Our target is a DUF1971 domain-containing protein from Methylibium sp., with this sequence: MKRSSASEPSHSTPVFDQATLPAALRRERRTEPGVWGVIRMLEAQVQLSFMDPPQTKILSRGSPGLLLPDQPHLVEPIGAMRMQVEFYERLPKA

We start from this antibody Fv: VH: EVQLEESGGGLVTPGGSLRLSCAASGYNFKLSRMSWVRQTPEKRLEWVAFIKADGSVKSYPDTVKGRFTISRDDAKNTLYLQMSSLQSEDTAMYYCTRRNPISPMYWGRGTTLTVSS VL: QAVVTQESALTTSPGETVTLTCRSSTGAITTSNHVNWVQEKPDHLFTGLIGALKYREAGVPVRFSGSLIGGKAALTITGAQTEDEAIYFCALFYNYRWVFGGGTKLTVL

Co-folded model of the target and the binder:
């Protein structure tokens, strides 16, 4: 049996919609050393942009975004949406 | 709600040892990274120890390395700071702090250590 | 080693905008420093205001905002109130280590 703590996020944000998504996530940010992030879509889509190297992804339900430690990124809503960010102390498993 | 309660402070002579404890509640302790921070009599904040959630990384500034040890007991939701070879400059109010990777720090109320002859 | 410098004291008035700054001796502050802002009020009451440079915790007044300006971290209080009189510390996180600034005493008259 797999340990639930090994696959469990250390923190999950509230669910955000296009109006409540904090400005902090819409501008360049990074996760801390030794921390991974997962952006999970509950409804519709957002654009996830990385700056180093530059890359853009469209996230949707079933297609989450992975944030590597110290990887610069930002999020832009594509219309109405709902999302949540999870943070992990180890590389998350699919 | 997050609650942090430090204890174990007191008066110690130079060269002595003391263990501080921090009782934590209101969050998933075993999944949180934690630190000890002290405020000196001069009102300066100094970080003194950090521990990852799984204990795989512990870090210290040079001023306390080798004398202070951070540890955690996830079954008891308790953070510890074992201090040895205490010196007068270790006199301070000691706080445990908790944070997740995005939110600001949560602080306890602190416990006072005085190192005096 | 890294020294984090803040203004020792600032004075403002209710309703005014004031900006506190935080500078590192090792170079420009970036998003890699994961800046935090902490407020100390009388009887050693420490409250985290801002994490991850710009993230405001629920319950922290919206008048507090974090930013980067000219290689420094900044805490801006837009429309200062008398209860904002406090000492404000910035802290940088790098390689599993914290470095605190010396603190800024903000007076609101």
């Amino acid at each position: 049996m797999k340990r639930s703590s090994a696959s469990e996020p250390s923190h999950s944000t509230p669910v955000f919609d296009q109006a409540t998504l904090p400005a902090a996530l819409r501008r360049e940010r990074r996760t801390e050393p030794g921390v991974w992030g997962v952006i999970r879509m509950l409804e519709a889509q957002v654009q996830l942009s990385f700056m180093d190297p530059p890359q853009t992804k469209i996230l949707s339900r079933g297609s989450p975004g992975l944030l590597l430690p110290d990887q610069p990124h930002l999020v832009e809503p594509i219309g109405a949406m709902r999302m949540q960010v999870e943070f992990y102390e180890r590389l998350p498993k699919a | 709600e997050v609650q942090l309660e430090e204890s174990g402070g007191g008066l110690v002579t130079p060269g002595g040892s003391l263990r501080l404890s921090c009782a934590a509640s209101g969050y998933n302790f075993k999944l949180s990274r934690m630190s000890w921070v002290r405020q000196t009599p001069e009102k300066r904040l100094e970080w003194v120890a950090f521990i990852k959630a799984d204990g795989s990384v512990k870090s210290y500034p040079d001023t306390v390395k080798g004398r202070f040890t951070i540890s955690r007991d996830d079954a008891k939701n308790t953070l510890y700071l074992q201090m040895s070879s205490l010196q007068s400059e270790d006199t301070a109010m000691y706080y445990c702090t908790r944070r997740n990777p995005i939110s600001p720090m949560y602080w306890g109320r602190g416990t006072t250590l005085t190192v005096s002859s | 080693q890294a020294v984090v410098t803040q203004e020792s004291a600032l004075t403002t008035s209710p309703g005014e905008t004031v900006t506190l700054t935080c500078r590192s001796s090792t170079g420009a502050i970036t998003t890699s420093n994961h800046v935090n802002w902490v407020q100390e009020k009388p009887d050693h009451l420490f409250t985290g205001l801002i994490g991850a440079l710009k993230y405001r915790e629920a319950g922290v007044p919206v008048r507090f905002s974090g930013s980067l300006i000219g290689g420094k971290a900044a805490l801006t209080i837009t429309g200062a109130q008398t209860e904002d009189e406090a000492i404000y510390f910035c802290a940088l996180f790098y390689n599993y280590r914290w470095v605190f600034g010396g603190g800024t005493k903000l007076t609101v008259l």

The site centres on the target loop from R27 to V35, flanked by the stretch around E8 and H11, a helix carrying A24 and L25, and F87, E89 and R90. Broadly, the heavy chain meets the acidic E32 and E89 with basic side chains, while the light chain lies against the loop and helix. Antibody residues are marked heavy or light and numbered sequentially along each chain; unmarked residues are the target's. Every structure and outcome here comes from computed predictions of the interface, with no affinity measured.

## Trial 1: heavy A53G

We begin with heavy A53G in CDR-H2, which is expected to enhance affinity greatly. The alanine rests against target E89, whereas the glycine hydrogen-bonds to it through the backbone. Losing the methyl group probably allows a closer approach. Heavy R33 now also packs against E89, and heavy K52 against G34, although heavy D54 comes near the like charge of E89. This design becomes the current lead.

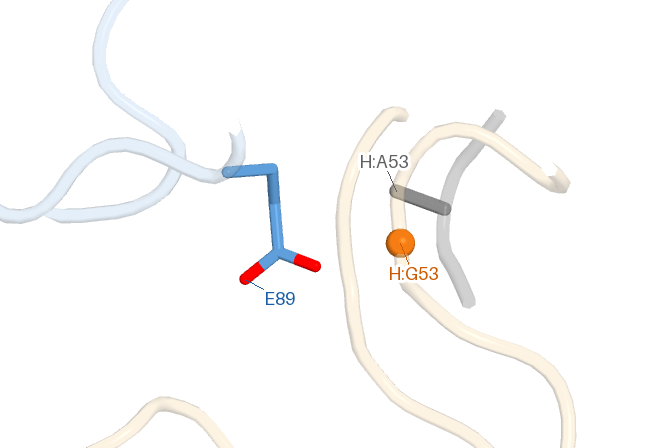
Heavy A53G beside target E89, with the old side chain in gray, the new one in orange and target residues in blue. Throughout, dashed lines are the polar contacts of just the one model drawn; the text counts only contacts that most of the models share.

## Trial 2: heavy G53Y and light Y96M

Next come heavy G53Y and light Y96M, and predicted binding is far weaker. The complex cannot be modelled reliably, so we have only the old contacts to reason from. A tyrosine may crowd the glycine's approach to E89, while methionine removes the CDR-L3 ring that lies against P33. Either could be responsible, and we keep neither.

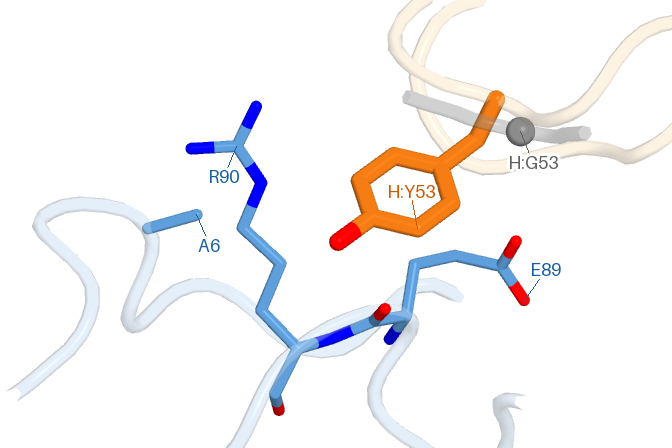
Heavy G53Y laid onto the earlier pose, with target A6, E89 and R90.

## Trial 3: light T31H

In CDR-L1, light T31H is predicted to be deleterious. The threonine hydrogen-bonds to both E28 and R30. Histidine still lies against both and bonds to the E28 backbone, but loses the bond to R30. A compact hydroxyl-bearing side chain seems better placed to link these neighbours, and the threonine stays.

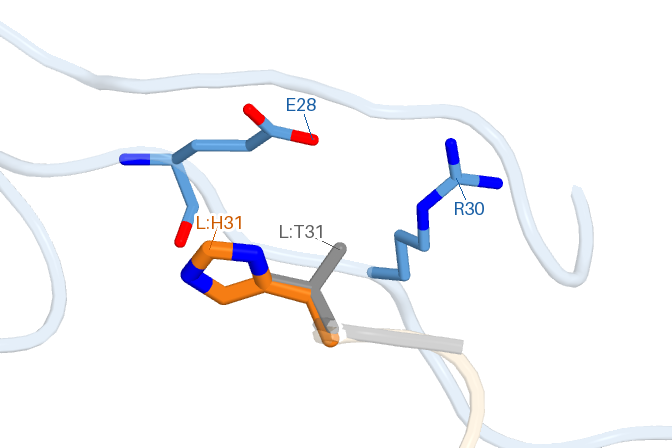
Light T31H with target E28 and R30.

## Trial 4: heavy N100K

With heavy N100K in CDR-H3, predicted affinity falls sharply, and no dependable pose emerges. The asparagine sits against target H11 and hydrogen-bonds to it. Lysine is longer, charged and unable to accept a hydrogen bond, so it plausibly cannot reproduce that short polar contact. The current lead stands.

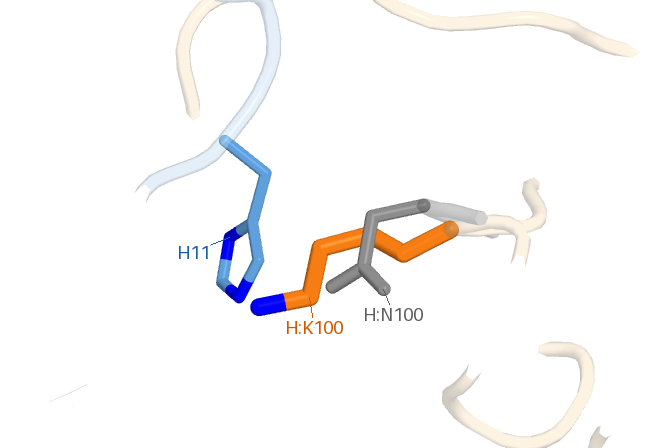
Heavy N100K placed on the earlier pose, beside target H11.

## Trial 5: heavy R33K and light S32T

Heavy R33K and light S32T together are expected to reduce affinity greatly, leaving the binding mode uncertain. In CDR-H1, the arginine forms salt bridges with E32 and E89 and bonds to the P33 backbone, a spread that lysine's single amino group may not cover. In CDR-L1, the serine hydrogen-bonds to R30 and D70, and an extra methyl could disturb that geometry. We cannot separate the effects, and both replacements are dropped.

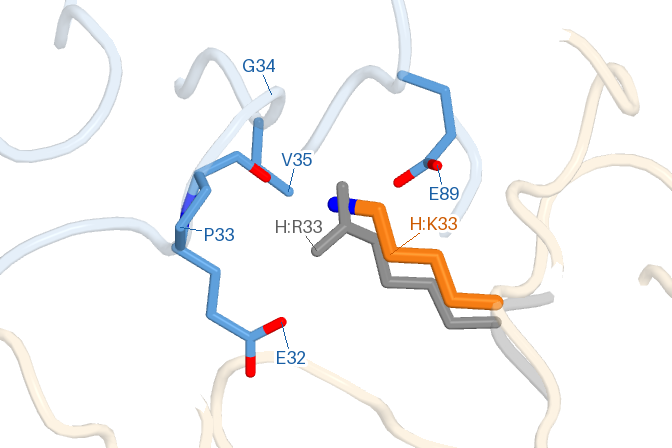
Heavy R33K overlaid on the earlier pose, with target E32, P33, G34, V35 and E89.

## Trial 6: heavy R99H

For heavy R99H in CDR-H3, predicted binding is much weaker, with no trustworthy placement of the antibody. The arginine makes a salt bridge with E32. Histidine is shorter and mostly uncharged at neutral pH, so it probably offers neither the reach nor the charge this glutamate needs. We retain the arginine.

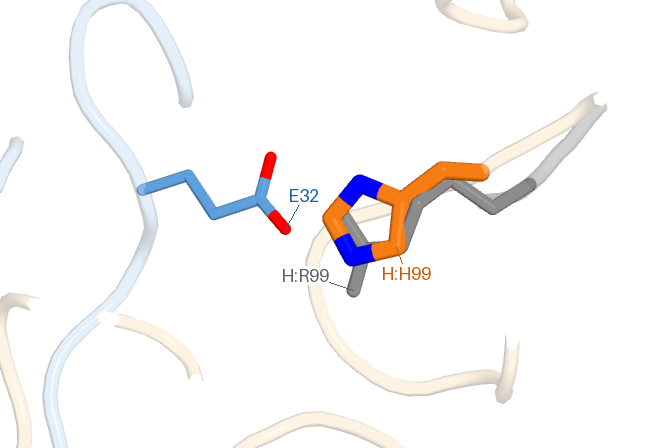
Heavy R99H set onto the earlier pose, near target E32.

## Trial 7: light F93L

Turning to CDR-L3, we make light F93L, and predicted affinity rises. Phenylalanine contacts E32 and P33, and leucine only E32. Meanwhile, light H34 gains contact with target T31, and light K54 with R27. The smaller hydrophobic side chain may let the light chain settle more closely against the loop. Light F93L joins heavy A53G in the current lead.

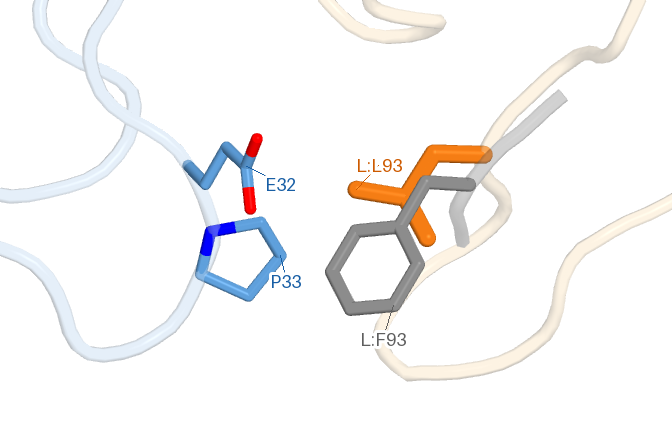
Light F93L with target E32 and P33.

## Trial 8: light T31D

Back in CDR-L1, light T31D is expected to reduce affinity. Aspartate still touches R30, but gives up the threonine's hydrogen bonds to E28 and R30 and puts a negative charge beside E28. Light S32 also loses its bond to D70. Repulsion may contribute, though both aspartate and histidine lose the bond to R30, which points to the value of the hydroxyl. Threonine remains.

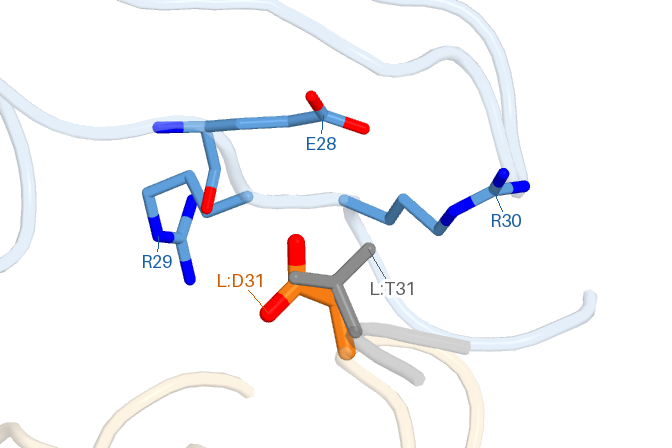
Light T31D with target E28, R29 and R30.

## Trial 9: heavy I102A

Heavy I102A is predicted to be strongly deleterious, and the model no longer settles on a credible complex. This CDR-H3 isoleucine lies against target F87. Alanine is probably too short to cover that aromatic ring, sacrificing a hydrophobic contact in a largely polar site. The replacement is discarded.

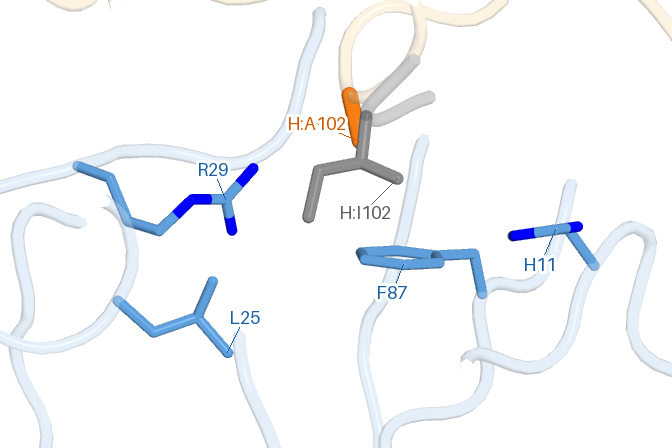
Heavy I102A laid onto the earlier pose, with target H11, L25, R29 and F87.

## Trial 10: light Y55F and light L93V

When we combine light Y55F and light L93V, predicted affinity falls steeply and the pose becomes unreliable. The CDR-L2 tyrosine rests against P22, A24 and L25, and the leucine against E32. Phenylalanine removes a hydroxyl, while valine shortens the reach toward E32. The old contacts do not tell us which matters, and neither goes forward.

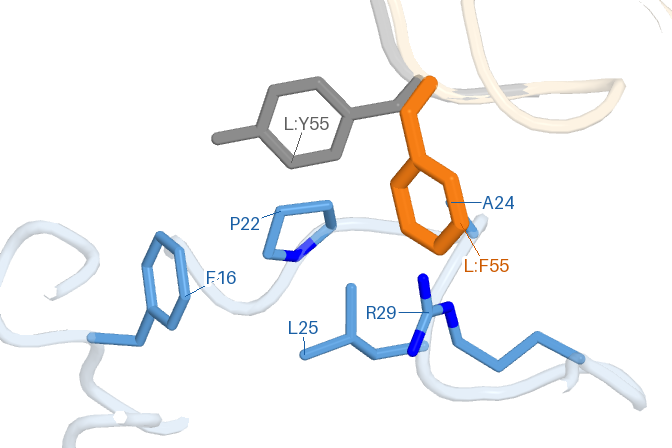
Light Y55F overlaid on the earlier pose, with target F16, P22, A24, L25 and R29.

## Trial 11: heavy N28K and heavy S103D

With heavy N28K and heavy S103D, predicted binding is stronger. In CDR-H1, the asparagine only grazes E8, whereas lysine forms a salt bridge with it and bonds to the P9 backbone. At heavy 103, in contrast, neither serine nor aspartate makes a lasting target contact.

Elsewhere, heavy I102 gains contact with S12 and T13, and light H34 bonds to the backbone of target T31. Heavy P101 loses contact with V35, light T31 with R29, and light K54 with A24. This trial alone cannot divide the credit, and both replacements enter the current lead.

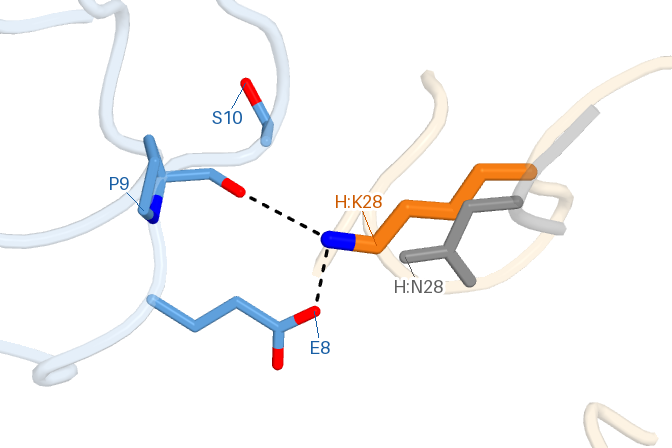
Heavy N28K with target E8, P9 and S10.

## Trial 12: heavy K28N

The reversal heavy K28N is predicted to be neutral. The salt bridge to E8 and the bond to P9 disappear, leaving only a glancing contact with E8, so those interactions seem to add little. That suggests heavy S103D, still present, contributes to the previous gain, although its contacts do not explain how. The current lead keeps the lysine.

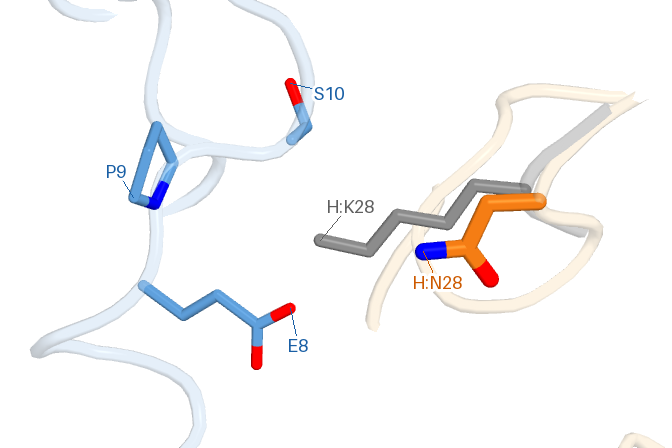
Heavy K28N with target E8, P9 and S10.

## Trial 13: heavy P101R and light L93H

The pairing of heavy P101R and light L93H is expected to reduce affinity severely, and yields no convincing pose. The CDR-H3 proline lies against F87 and bonds to R29 through its backbone. Arginine could loosen this loop and bring positive charge near R29, while histidine puts a polar ring where leucine meets E32. Either or both may be at fault, and the current lead is unchanged.

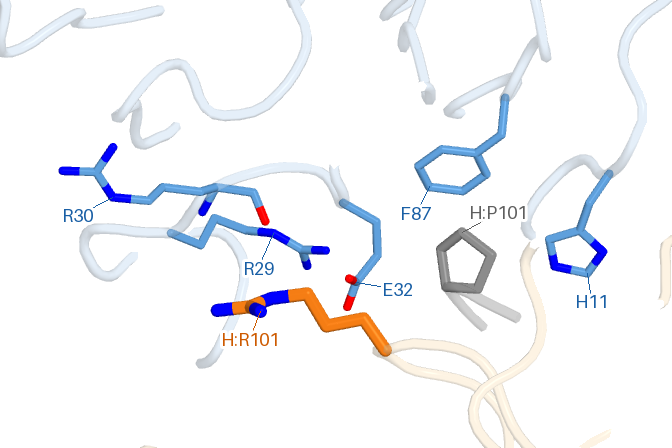
Heavy P101R with target H11, R29, R30, E32 and F87.

## Trial 14: light L53A

In CDR-L2, light L53A makes predicted binding weaker. Leucine fits against L25 and R29, while alanine merely brushes A24. Light Y55 picks up contact with P22, but heavy R33 loses a bond to the G34 backbone and heavy I102 loses contact with S12. The leucine's bulk appears to fill space beside the helix and help seat the whole Fv, so we keep it.

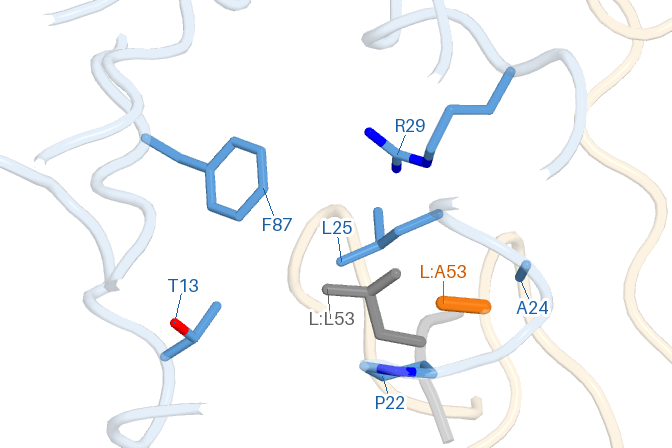
Light L53A with target T13, P22, A24, L25, R29 and F87.

## Trial 15: light L93W

Light L93W is predicted to be highly deleterious. Leucine sits against E32, yet the larger tryptophan only skims E32 and P33. Light A52 gains a backbone bond to R29, and light L53 a contact with A24. However, heavy R33 and light H34 lose their bonds to the backbones of target G34 and T31, respectively, and heavy I102 leaves S12. The bulky ring probably shifts the interface, consistent with leucine also outdoing phenylalanine. Leucine stays.

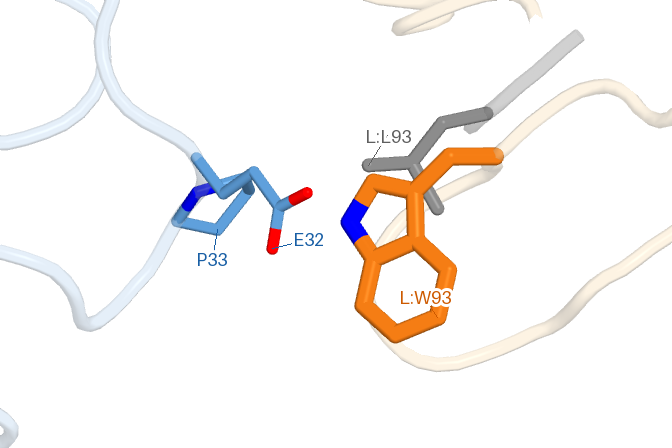
Light L93W with target E32 and P33.

## Trial 16: light Y55L

With light Y55L, predicted affinity falls a long way, and the antibody's placement is left unresolved. In the current lead, this tyrosine lies against P14. Aromatic rings stack well on proline, and leucine lacks that flat face. The phenylalanine tried earlier also lacks the hydroxyl, so that group may matter too, though its partner replacement clouds the comparison. We retain tyrosine.

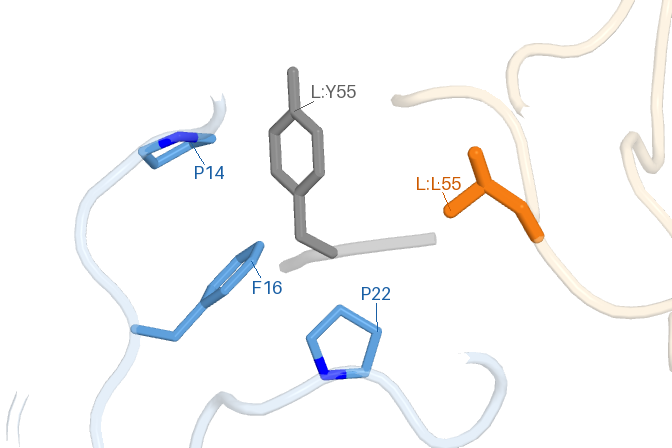
Light Y55L placed on the earlier pose, with target P14, F16 and P22.

## The resulting design

The best design overall comes from trial 11 and carries heavy N28K, heavy A53G, heavy S103D and light F93L. Its interface is confidently modelled, and its predicted binding is far stronger than the starting antibody's.

Its sequence is: VH: EVQLEESGGGLVTPGGSLRLSCAASGYKFKLSRMSWVRQTPEKRLEWVAFIKGDGSVKSYPDTVKGRFTISRDDAKNTLYLQMSSLQSEDTAMYYCTRRNPIDPMYWGRGTTLTVSS VL: QAVVTQESALTTSPGETVTLTCRSSTGAITTSNHVNWVQEKPDHLFTGLIGALKYREAGVPVRFSGSLIGGKAALTITGAQTEDEAIYFCALLYNYRWVFGGGTKLTVL

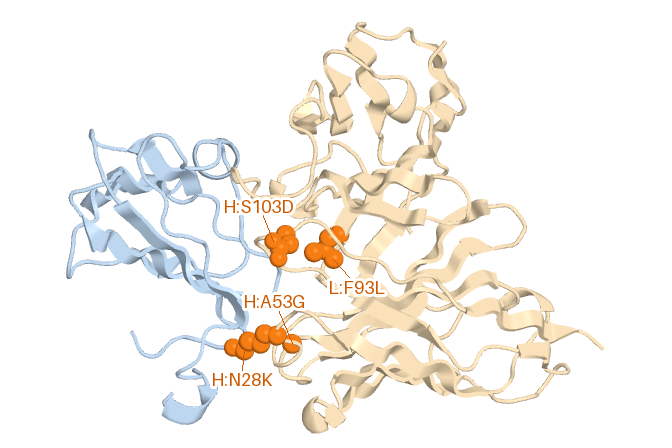
The whole final complex, with the target in pale blue, the antibody in pale orange and side chains that differ from the start as orange spheres.

## What this target wants

Around E32 and E89, the predictions favor long basic side chains and room for a close approach. Heavy R99 pairs with E32, heavy K52 with E89, and heavy R33 with both, though only heavy R99 is tested alone. Glycine at heavy 53 brings the backbone to E89.

They favor small, neutral hydrogen-bonding groups at heavy N100, facing H11, and light T31, facing E28 and R30. Hydrophobic coverage comes from heavy I102 on F87, light L53 on L25 and R29, and the ring of light Y55 near P14. Beside E32, light 93 does best with a medium-sized leucine. Aspartate at heavy 103 seems worth keeping, while the salt bridge from heavy K28 to E8 looks optional.

The predictions argue against histidine at heavy 99, lysine at heavy 100, histidine or aspartate at light 31, leucine at light 55, large aromatics at light 93, and trimming heavy I102 or light L53 to alanine.